Designing a small binder for a LUD domain

How can a small protein grip a site that mixes an exposed strand edge, a greasy patch and a rim of charged side chains? It has to satisfy backbone hydrogen bonds, cover hydrophobic surface and accommodate the charges, all within one fold. The target is a LUD domain-containing protein from the Bacteroidota/Chlorobiota group.

Target sequence: MDDRSKIIANIQNALKKESTKKSPKPDFTANIYTKPAHDDLAILFAENLKNIQGNFCFCEDEKDFLMNLSALIQYKKTTDVYVWEKELQSIMDLTDISYKKDDENFLKAEIGITTCEMLIARDGGVLVSSRQKAGRRLTVYPHIHIVVAFTSQLVYDVETALGKIRQKYKNMPSMISFINGPSRTADIEKTLVLGAHGPKELHVFLIEDMLGE

Starting binder, 63 residues: PDDDFEFWILTLVFVRRDDGGKDYYFILIDEPPPEEMTEPQREFTEEILRAFEKLGRRLLEEA

The two are predicted to dock like this:
């Protein structure tokens, strides 16, 4: 059994065990003598995302991602799926999944599919920026936000993530956002006054891209 | 009641002023009112704000 298969199995097993609990997770911070490995970061992220009512799917590769994405879209029974990032469009064009990319009708979007800057394992947080085409509007307007991320985008805490953004960009993004799960407001008028109602569902698809390194 | 969530989204915005200077501000959405925050909610919110403010201040100093 190779290391990739063991890591994937460990993540999937942890997700099955943790999906029914609302109690605090086992204390990974009690493991203060060692740094978390990347598979430990994925497990920690998944647990913490679930604790803030996000949804998580681990994908072993892009094919596995497309299979799971197709199943979710079919389950939601909608054709109002928006994808603005060319990187994601190229992947999805290999499939029968229909999507829209216009500016005119995106407020009708049921599903918005975006990438992100980083995933923050300690908090279950998703970091996005204005440098991503979708980072300002498609992350906040659709009823369902689907984030496509890779295991190489996992970091432990927000300070590390912001440090990496500083290294990545010569000119900093004009906006950087920390997304703390789906929107939980009960007051729809308050959301409309602010110009954003927020997604009621957040789904993170995490694609493995580091097992050869 | 279900009091275990904090804010939904925190955004740091960088701006360039008309005099050529730089500034930043925060947008925080779906936060509980300050008087309704528990201590853990306050600590988490302050931790994230502190990290973003540290970045903002450093960028102003590099101008």
């Amino acid at each position: 059994m190779d290391d990739r298969s063991k890591i994937i199995a460990n993540i999937q097993n942890a997700l099955k065990k943790e999906s029914t609990k609302k109690s605090p997770k086992p204390d990974f911070t009690a493991n203060i003598y060692t740094k978390p490995a990347h598979d430990d970061l994925a497990i920690l992220f998944a647990e913490n995302l679930k604790n803030i009512q996000g949804n998580f799917c681990f994908c072993e590769d892009e094919k596995d991602f497309l299979m799971n994405l197709s199943a979710l879209i079919q389950y939601k029974k909608t054709t109002d799926v928006y994808v603005w990032e060319k990187e994601l469009q190229s992947i999805m064009d290999l499939t029968d999944i229909s999507y829209k990319k216009d500016d005119e009708n995106f407020l009708k979007a049921e599903i918005g599919i975006t990438t992100c800057e980083m995933l923050i394992a300690r908090d279950g947080g998703v970091l996005v920026s204005s440098r991503q085409k979708a980072g300002r509007r498609l992350t906040v307007y659709p009823h369902i936000h689907i984030v496509v991320a890779f295991t190489s985008q996992l970091v432990y805490d927000v300070e590390t993530a912001l440090g990496k953004i500083r290294q990545k960009y010569k000119n900093m993004p004009s906006m950087i956002s920390f997304i703390n799960g789906p929107s939980r407001t009960a007051d729809i008028e308050k959301t409309l006054v602010l110009g954003a109602h927020g997604p009621k569902e957040l789904h993170v698809f995490l694609i493995e891209d580091m097992l050869g390194e | 009641p279900d009091d275990d969530f904090e804010f939904w989204i925190l955004t740091l915005v960088f701006v360039r002023r008309d005099d050529g200077g730089k500034d930043y501000y925060f947008i925080l959405i779906d936060e509980p009112p300050p008087e309704e925050m528990t201590e853990p909610q306050r600590e988490f919110t302050e931790e994230i704000l502190r990290a973003f403010e540290k970045l903002g201040r450093r960028l102003l100093e590099e101008a």

The binder's first strand pairs with the target backbone from Ser174 to Asn180, while its helix lies across target Val158, Leu162 and Phe178. All structures and binding effects described here come from computation, and none has been measured. Each variant is built on and compared with the best design so far, called the template. Mutations always refer to the binder.

1. What happens on changing phenylalanine 7 to tyrosine, phenylalanine 14 to tryptophan, phenylalanine 44 to arginine and leucine 55 to serine? Predicted affinity is far lower. In the template, binder Phe7 and Phe44 both rest on target Phe178 and Asn180, and binder Leu55 meets target Leu162, Arg166 and Met172. Polar replacements may suit these spots badly, but the variant has no reliable pose and no one mutation can be blamed.

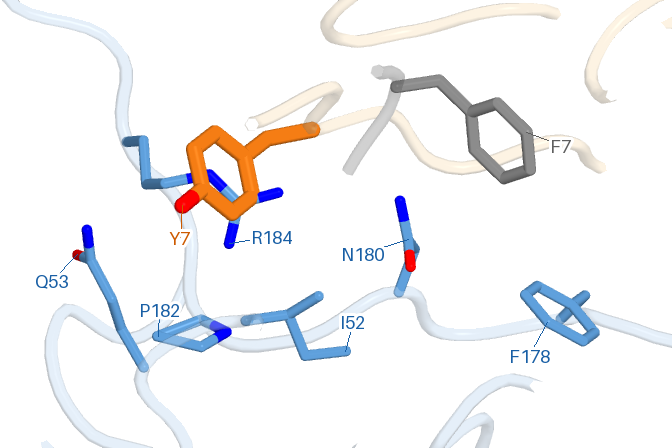
Phenylalanine 7 to tyrosine, overlaid on the earlier pose near target Phe178 and Asn180, with the old side chain gray, the new one orange and target residues blue. Throughout, dashed lines are the polar contacts of just the one model drawn; some don't hold up in repeat predictions, and the text doesn't count them.

2. How does the binder take leucine 12 to isoleucine together with alanine 51 to threonine? The pair is predicted to weaken binding. Binder Leu12 makes a backbone hydrogen bond to target Ile176, and binder Ala51 just grazes target Val158 and Leu162. Both replacements branch close to the backbone, but without a dependable pose their effects cannot be separated.

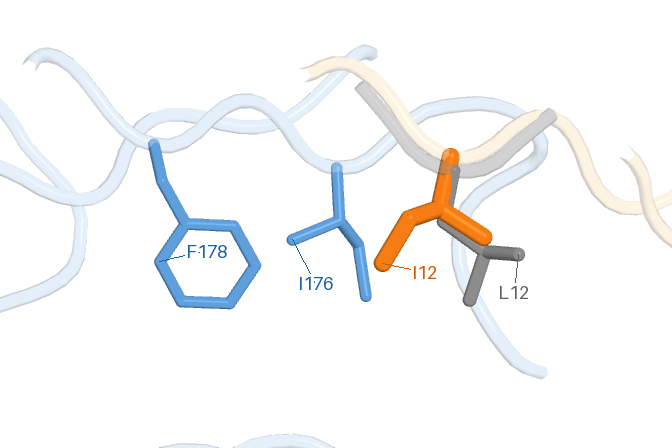
Leucine 12 to isoleucine, beside target Ile176 and Phe178.

3. What about threonine 11 to isoleucine? This variant is a poorer predicted binder. Binder Thr11 leans on target Met175 and hydrogen-bonds to target Ser177. Isoleucine keeps the branching but lacks the hydroxyl, so losing that bond is a plausible cause, though the new pose is uncertain.

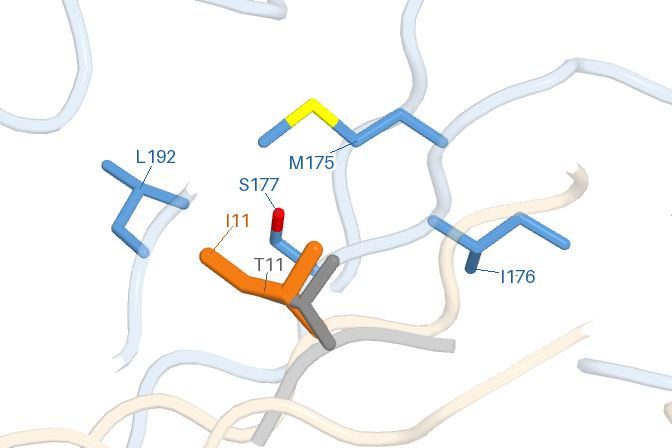
Threonine 11 to isoleucine, near target Met175 and Ser177.

4. What does phenylalanine 7 to tyrosine do alone? It is predicted to impair binding. Binder Phe7 sits against target Phe178 and Asn180, with a backbone hydrogen bond to the latter. Tyrosine adds only a hydroxyl, which perhaps finds no room or partner; the pose is too doubtful to tell.

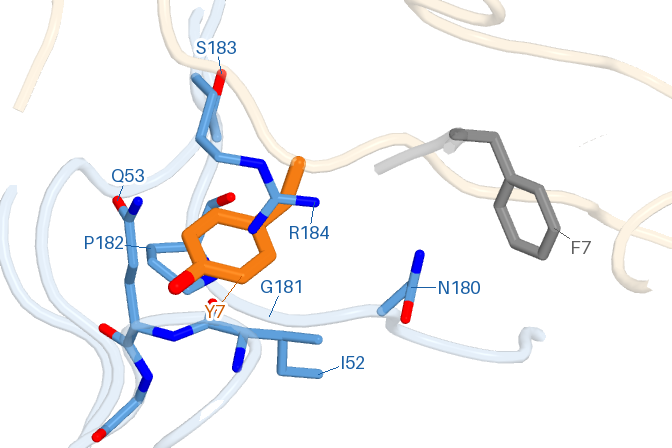
Phenylalanine 7 to tyrosine, overlaid on the earlier pose near target Asn180 and Pro182.

5. What follows from isoleucine 9 to leucine, phenylalanine 14 to methionine, proline 40 to phenylalanine and leucine 55 to phenylalanine? Predicted affinity is far higher, and this becomes the template. Binder Phe55 keeps leucine's contacts and also reaches target Ile176, suggesting that the ring fills the hydrophobic patch more fully. Binder Leu9 retains target Ile179 but leaves Ser177, binder Met14 still pairs with target Ser174, and position 40 has no lasting contact either way. The pose moves, and binder Glu31 replaces Asp30 in bonding to target Ser183. Credit belongs to the set.

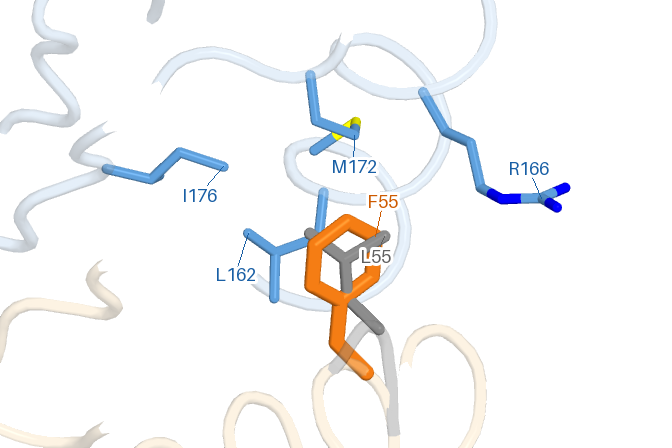
Leucine 55 to phenylalanine among target Leu162, Arg166, Met172 and Ile176, with the old binder overlaid on the new pose.

6. Where do methionine 14 to leucine and phenylalanine 44 to isoleucine lead? They are predicted to strengthen binding, and both carry forward. Binder Leu14 preserves the backbone bond to target Ser174 and now lies against target Met172. Binder Ile44 settles onto target Asp123, which phenylalanine only brushed in the template. These compact side chains may fit more closely, although neither is tested alone.

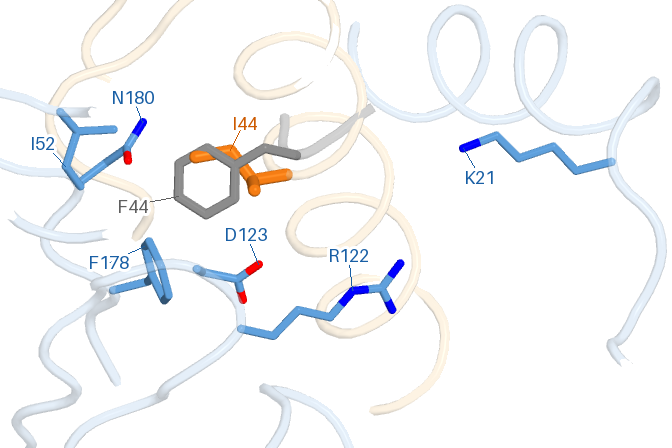
Phenylalanine 44 to isoleucine, near target Arg122, Asp123 and Phe178.

7. How does tryptophan 8 to glutamine fare? It is a much poorer predicted binder. The binder's indole touches target Val140, Pro182, Ser183, Gly198 and Pro199, and the residue hydrogen-bonds to the backbone of target Gly181. Glutamine keeps only the backbone pairing with target Asn180. The pose shifts and binder Phe7 loses its contacts too, so the tryptophan probably anchors this end of the strand.

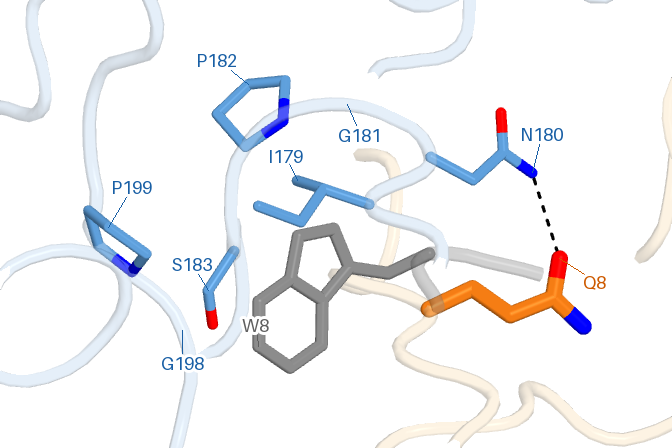
Tryptophan 8 to glutamine, near target Gly181, Pro182, Gly198 and Pro199.

8. What comes of phenylalanine 5 to glutamine, glutamate 6 to phenylalanine, leucine 9 to valine and phenylalanine 55 to tryptophan? Together they are predicted to weaken binding sharply. Binder position 6 trades a salt bridge with target Arg184 for simple packing, the shorter Val9 hardly reaches target Ile179, and Gln5 makes only glancing contacts. Binder Trp55 touches target Gly163 instead of Ile176, perhaps because it is too large to sit as phenylalanine does. Any of these could contribute.

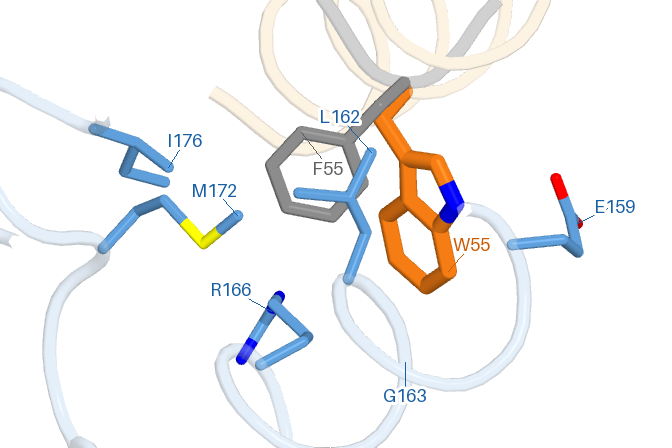
Phenylalanine 55 to tryptophan, near target Leu162, Gly163, Arg166 and Ile176.

9. And leucine 10 to methionine? Predicted affinity is lower. Both residues make the same backbone bond to target Phe178, while binder Ile29 loses touch with target Leu194. The local contacts do not explain the result.

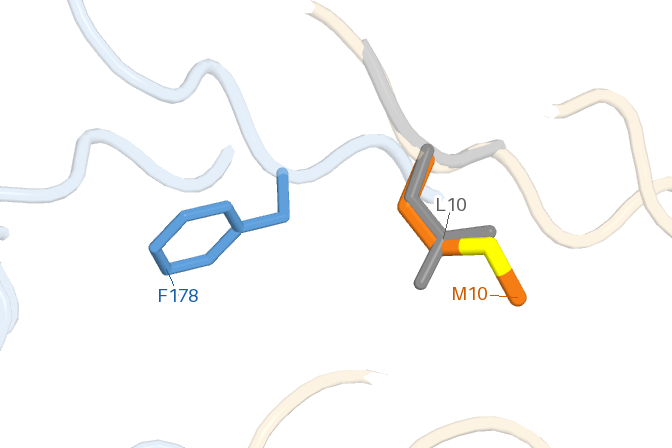
Leucine 10 to methionine, beside target Phe178.

10. What does leucine 12 to isoleucine do by itself on the present template? Predicted binding is essentially unchanged, and the template keeps leucine. Binder Ile12 holds the backbone bond and gains packing on target Ile176, while binder Phe52 loses it, possibly an even trade. This casts suspicion on Thr51 in variant 2, though that template was different.

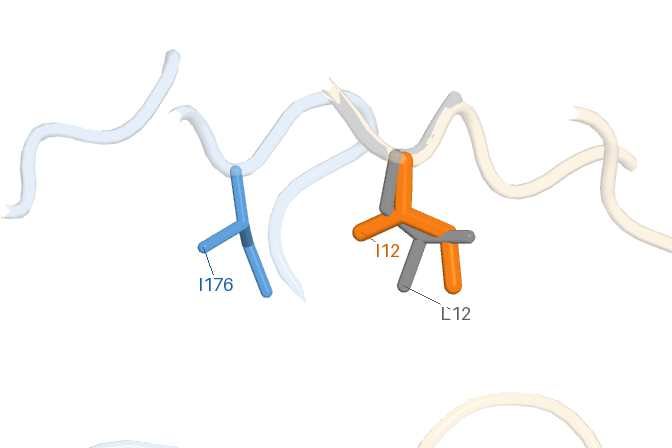
Leucine 12 to isoleucine, beside target Ile176.

11. What is the effect of tryptophan 8 to tyrosine, leucine 9 to alanine, threonine 11 to isoleucine and aspartate 23 to leucine? The variant is far inferior by the computed score. It shrinks the binder's ring at position 8 and the side chain covering target Ile179, removes the hydroxyl facing target Ser177, and removes the charge paired with target Arg4. No trustworthy pose emerges, so the share of each is unknown.

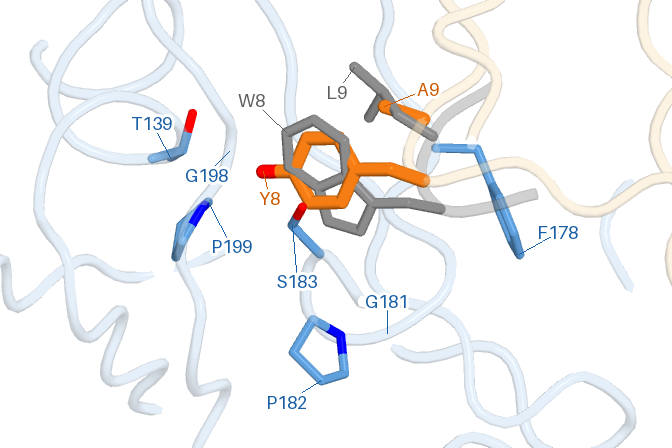
Tryptophan 8 to tyrosine and leucine 9 to alanine, near target Phe178, Pro182 and Pro199.

12. How do aspartate 23 to tryptophan and phenylalanine 26 to methionine turn out? They are predicted to impair binding. On the binder's second strand, Asp23 forms a salt bridge with target Arg4, and Phe26 covers target Ile7 and Ile11. Neither replacement keeps a stable contact, and the shifted pose costs binder Phe7 and Trp8 hydrogen bonds. The second strand may therefore help position the first.

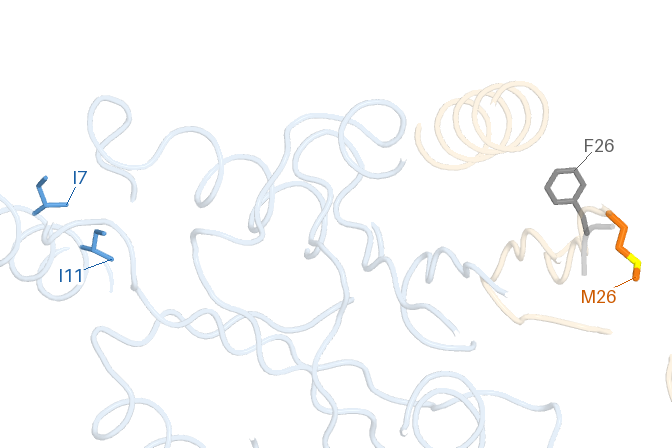
Phenylalanine 26 to methionine, near target Ile7 and Ile11.

13. What happens with glutamate 31 to histidine? This is a better predicted binder and becomes the template. Binder Glu31 spreads its hydrogen bonds over target Ser183 and the backbones of Arg184 and Thr185. Histidine concentrates on target Arg184, keeping the backbone bond and packing while adding another hydrogen bond. Its ring may suit the arginine's flat end, but since other contacts disappear, the explanation is tentative.

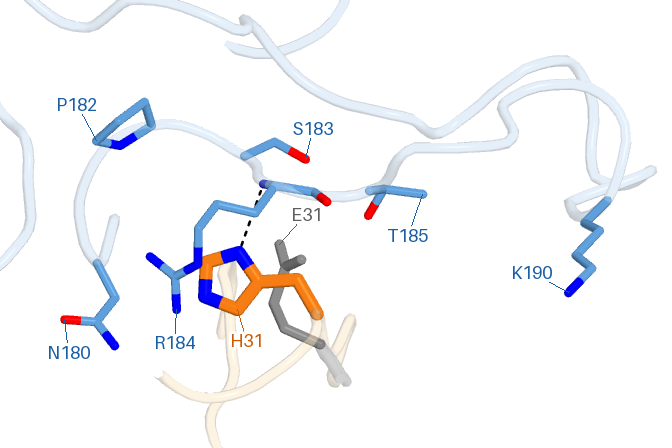
Glutamate 31 to histidine, near target Ser183, Arg184 and Thr185.

14. What about valine 13 to arginine? Predicted affinity falls steeply. Binder Val13 rests on target Met175, whereas arginine only skims target Ser174 and Leu192. The pose changes, and binder Phe7 lets go of target Phe178 and Asn180. A long, charged side chain seems ill suited to this nonpolar spot.

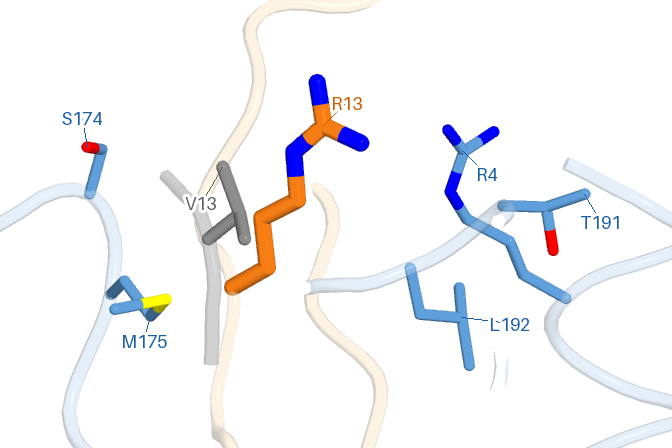
Valine 13 to arginine, near target Ser174, Met175 and Leu192.

15. What results from glutamate 39 to leucine, glutamate 46 to leucine, leucine 49 to glutamate and alanine 51 to methionine? The combination is predicted to weaken binding greatly. In the template, these binder positions meet target Lys21, Ala14 (lightly), Ile11 and Val158, respectively. A charge facing Ile11 or extra bulk against Val158 could be responsible, but the modelled pose is unreliable and no mutation is isolated.

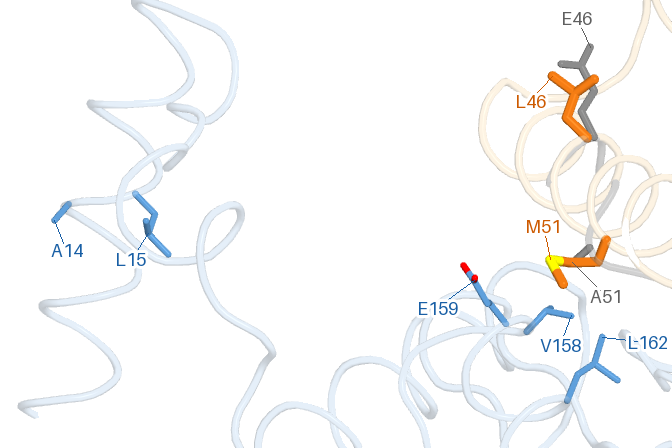
Alanine 51 to methionine and glutamate 46 to leucine, near target Ala14, Leu15, Val158 and Leu162.

The best design is variant 13, a far better predicted binder than the start, with a confidently modelled interface. It carries Leu9, Leu14, His31, Phe40, Ile44 and Phe55.

Final sequence: PDDDFEFWLLTLVLVRRDDGGKDYYFILIDHPPPEEMTEFQREITEEILRAFEKFGRRLLEEA

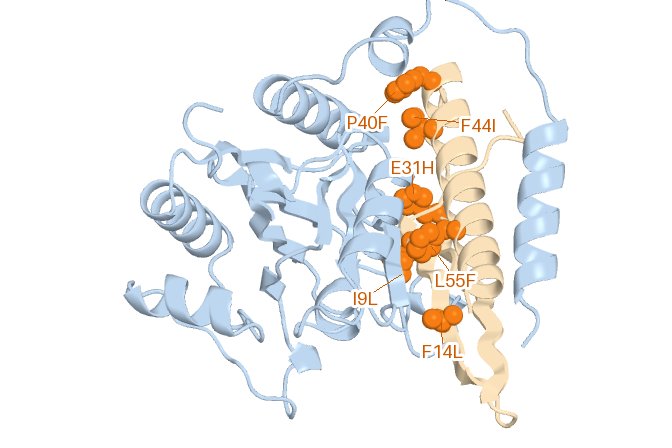
The final complex, with the target pale blue, the binder pale orange and side chains that differ from the start as orange spheres.

So what does this target want? The predictions favor a binder strand that pairs with target Ser174 through Asn180, carrying phenylalanine at 7, tryptophan at 8, threonine at 11 for target Ser177, and aliphatic side chains at 9, 10, 12, 13 and 14. Position 12 accepts leucine or isoleucine. Beyond that strand, they favor binder Phe26 against target Ile7 and binder His31 against target Arg184.

On the binder helix, the favored design places Ile44 by target Asp123, Leu49 on target Ile11, a small Ala51 on target Val158, and Phe52 and Phe55 over target Leu162 and Ile176. Binder Glu47, Lys54 and Glu62 pair with target Arg122, Glu159 and Arg166, though these salt bridges are not tested directly.

The predictions argue against tyrosine at binder position 7, glutamine at 8, methionine at 10, isoleucine at 11 and arginine at 13. Less certainly, because the evidence comes from combined mutations, they disfavor shortening position 9, charging 49, enlarging 51, or putting serine or tryptophan at 55.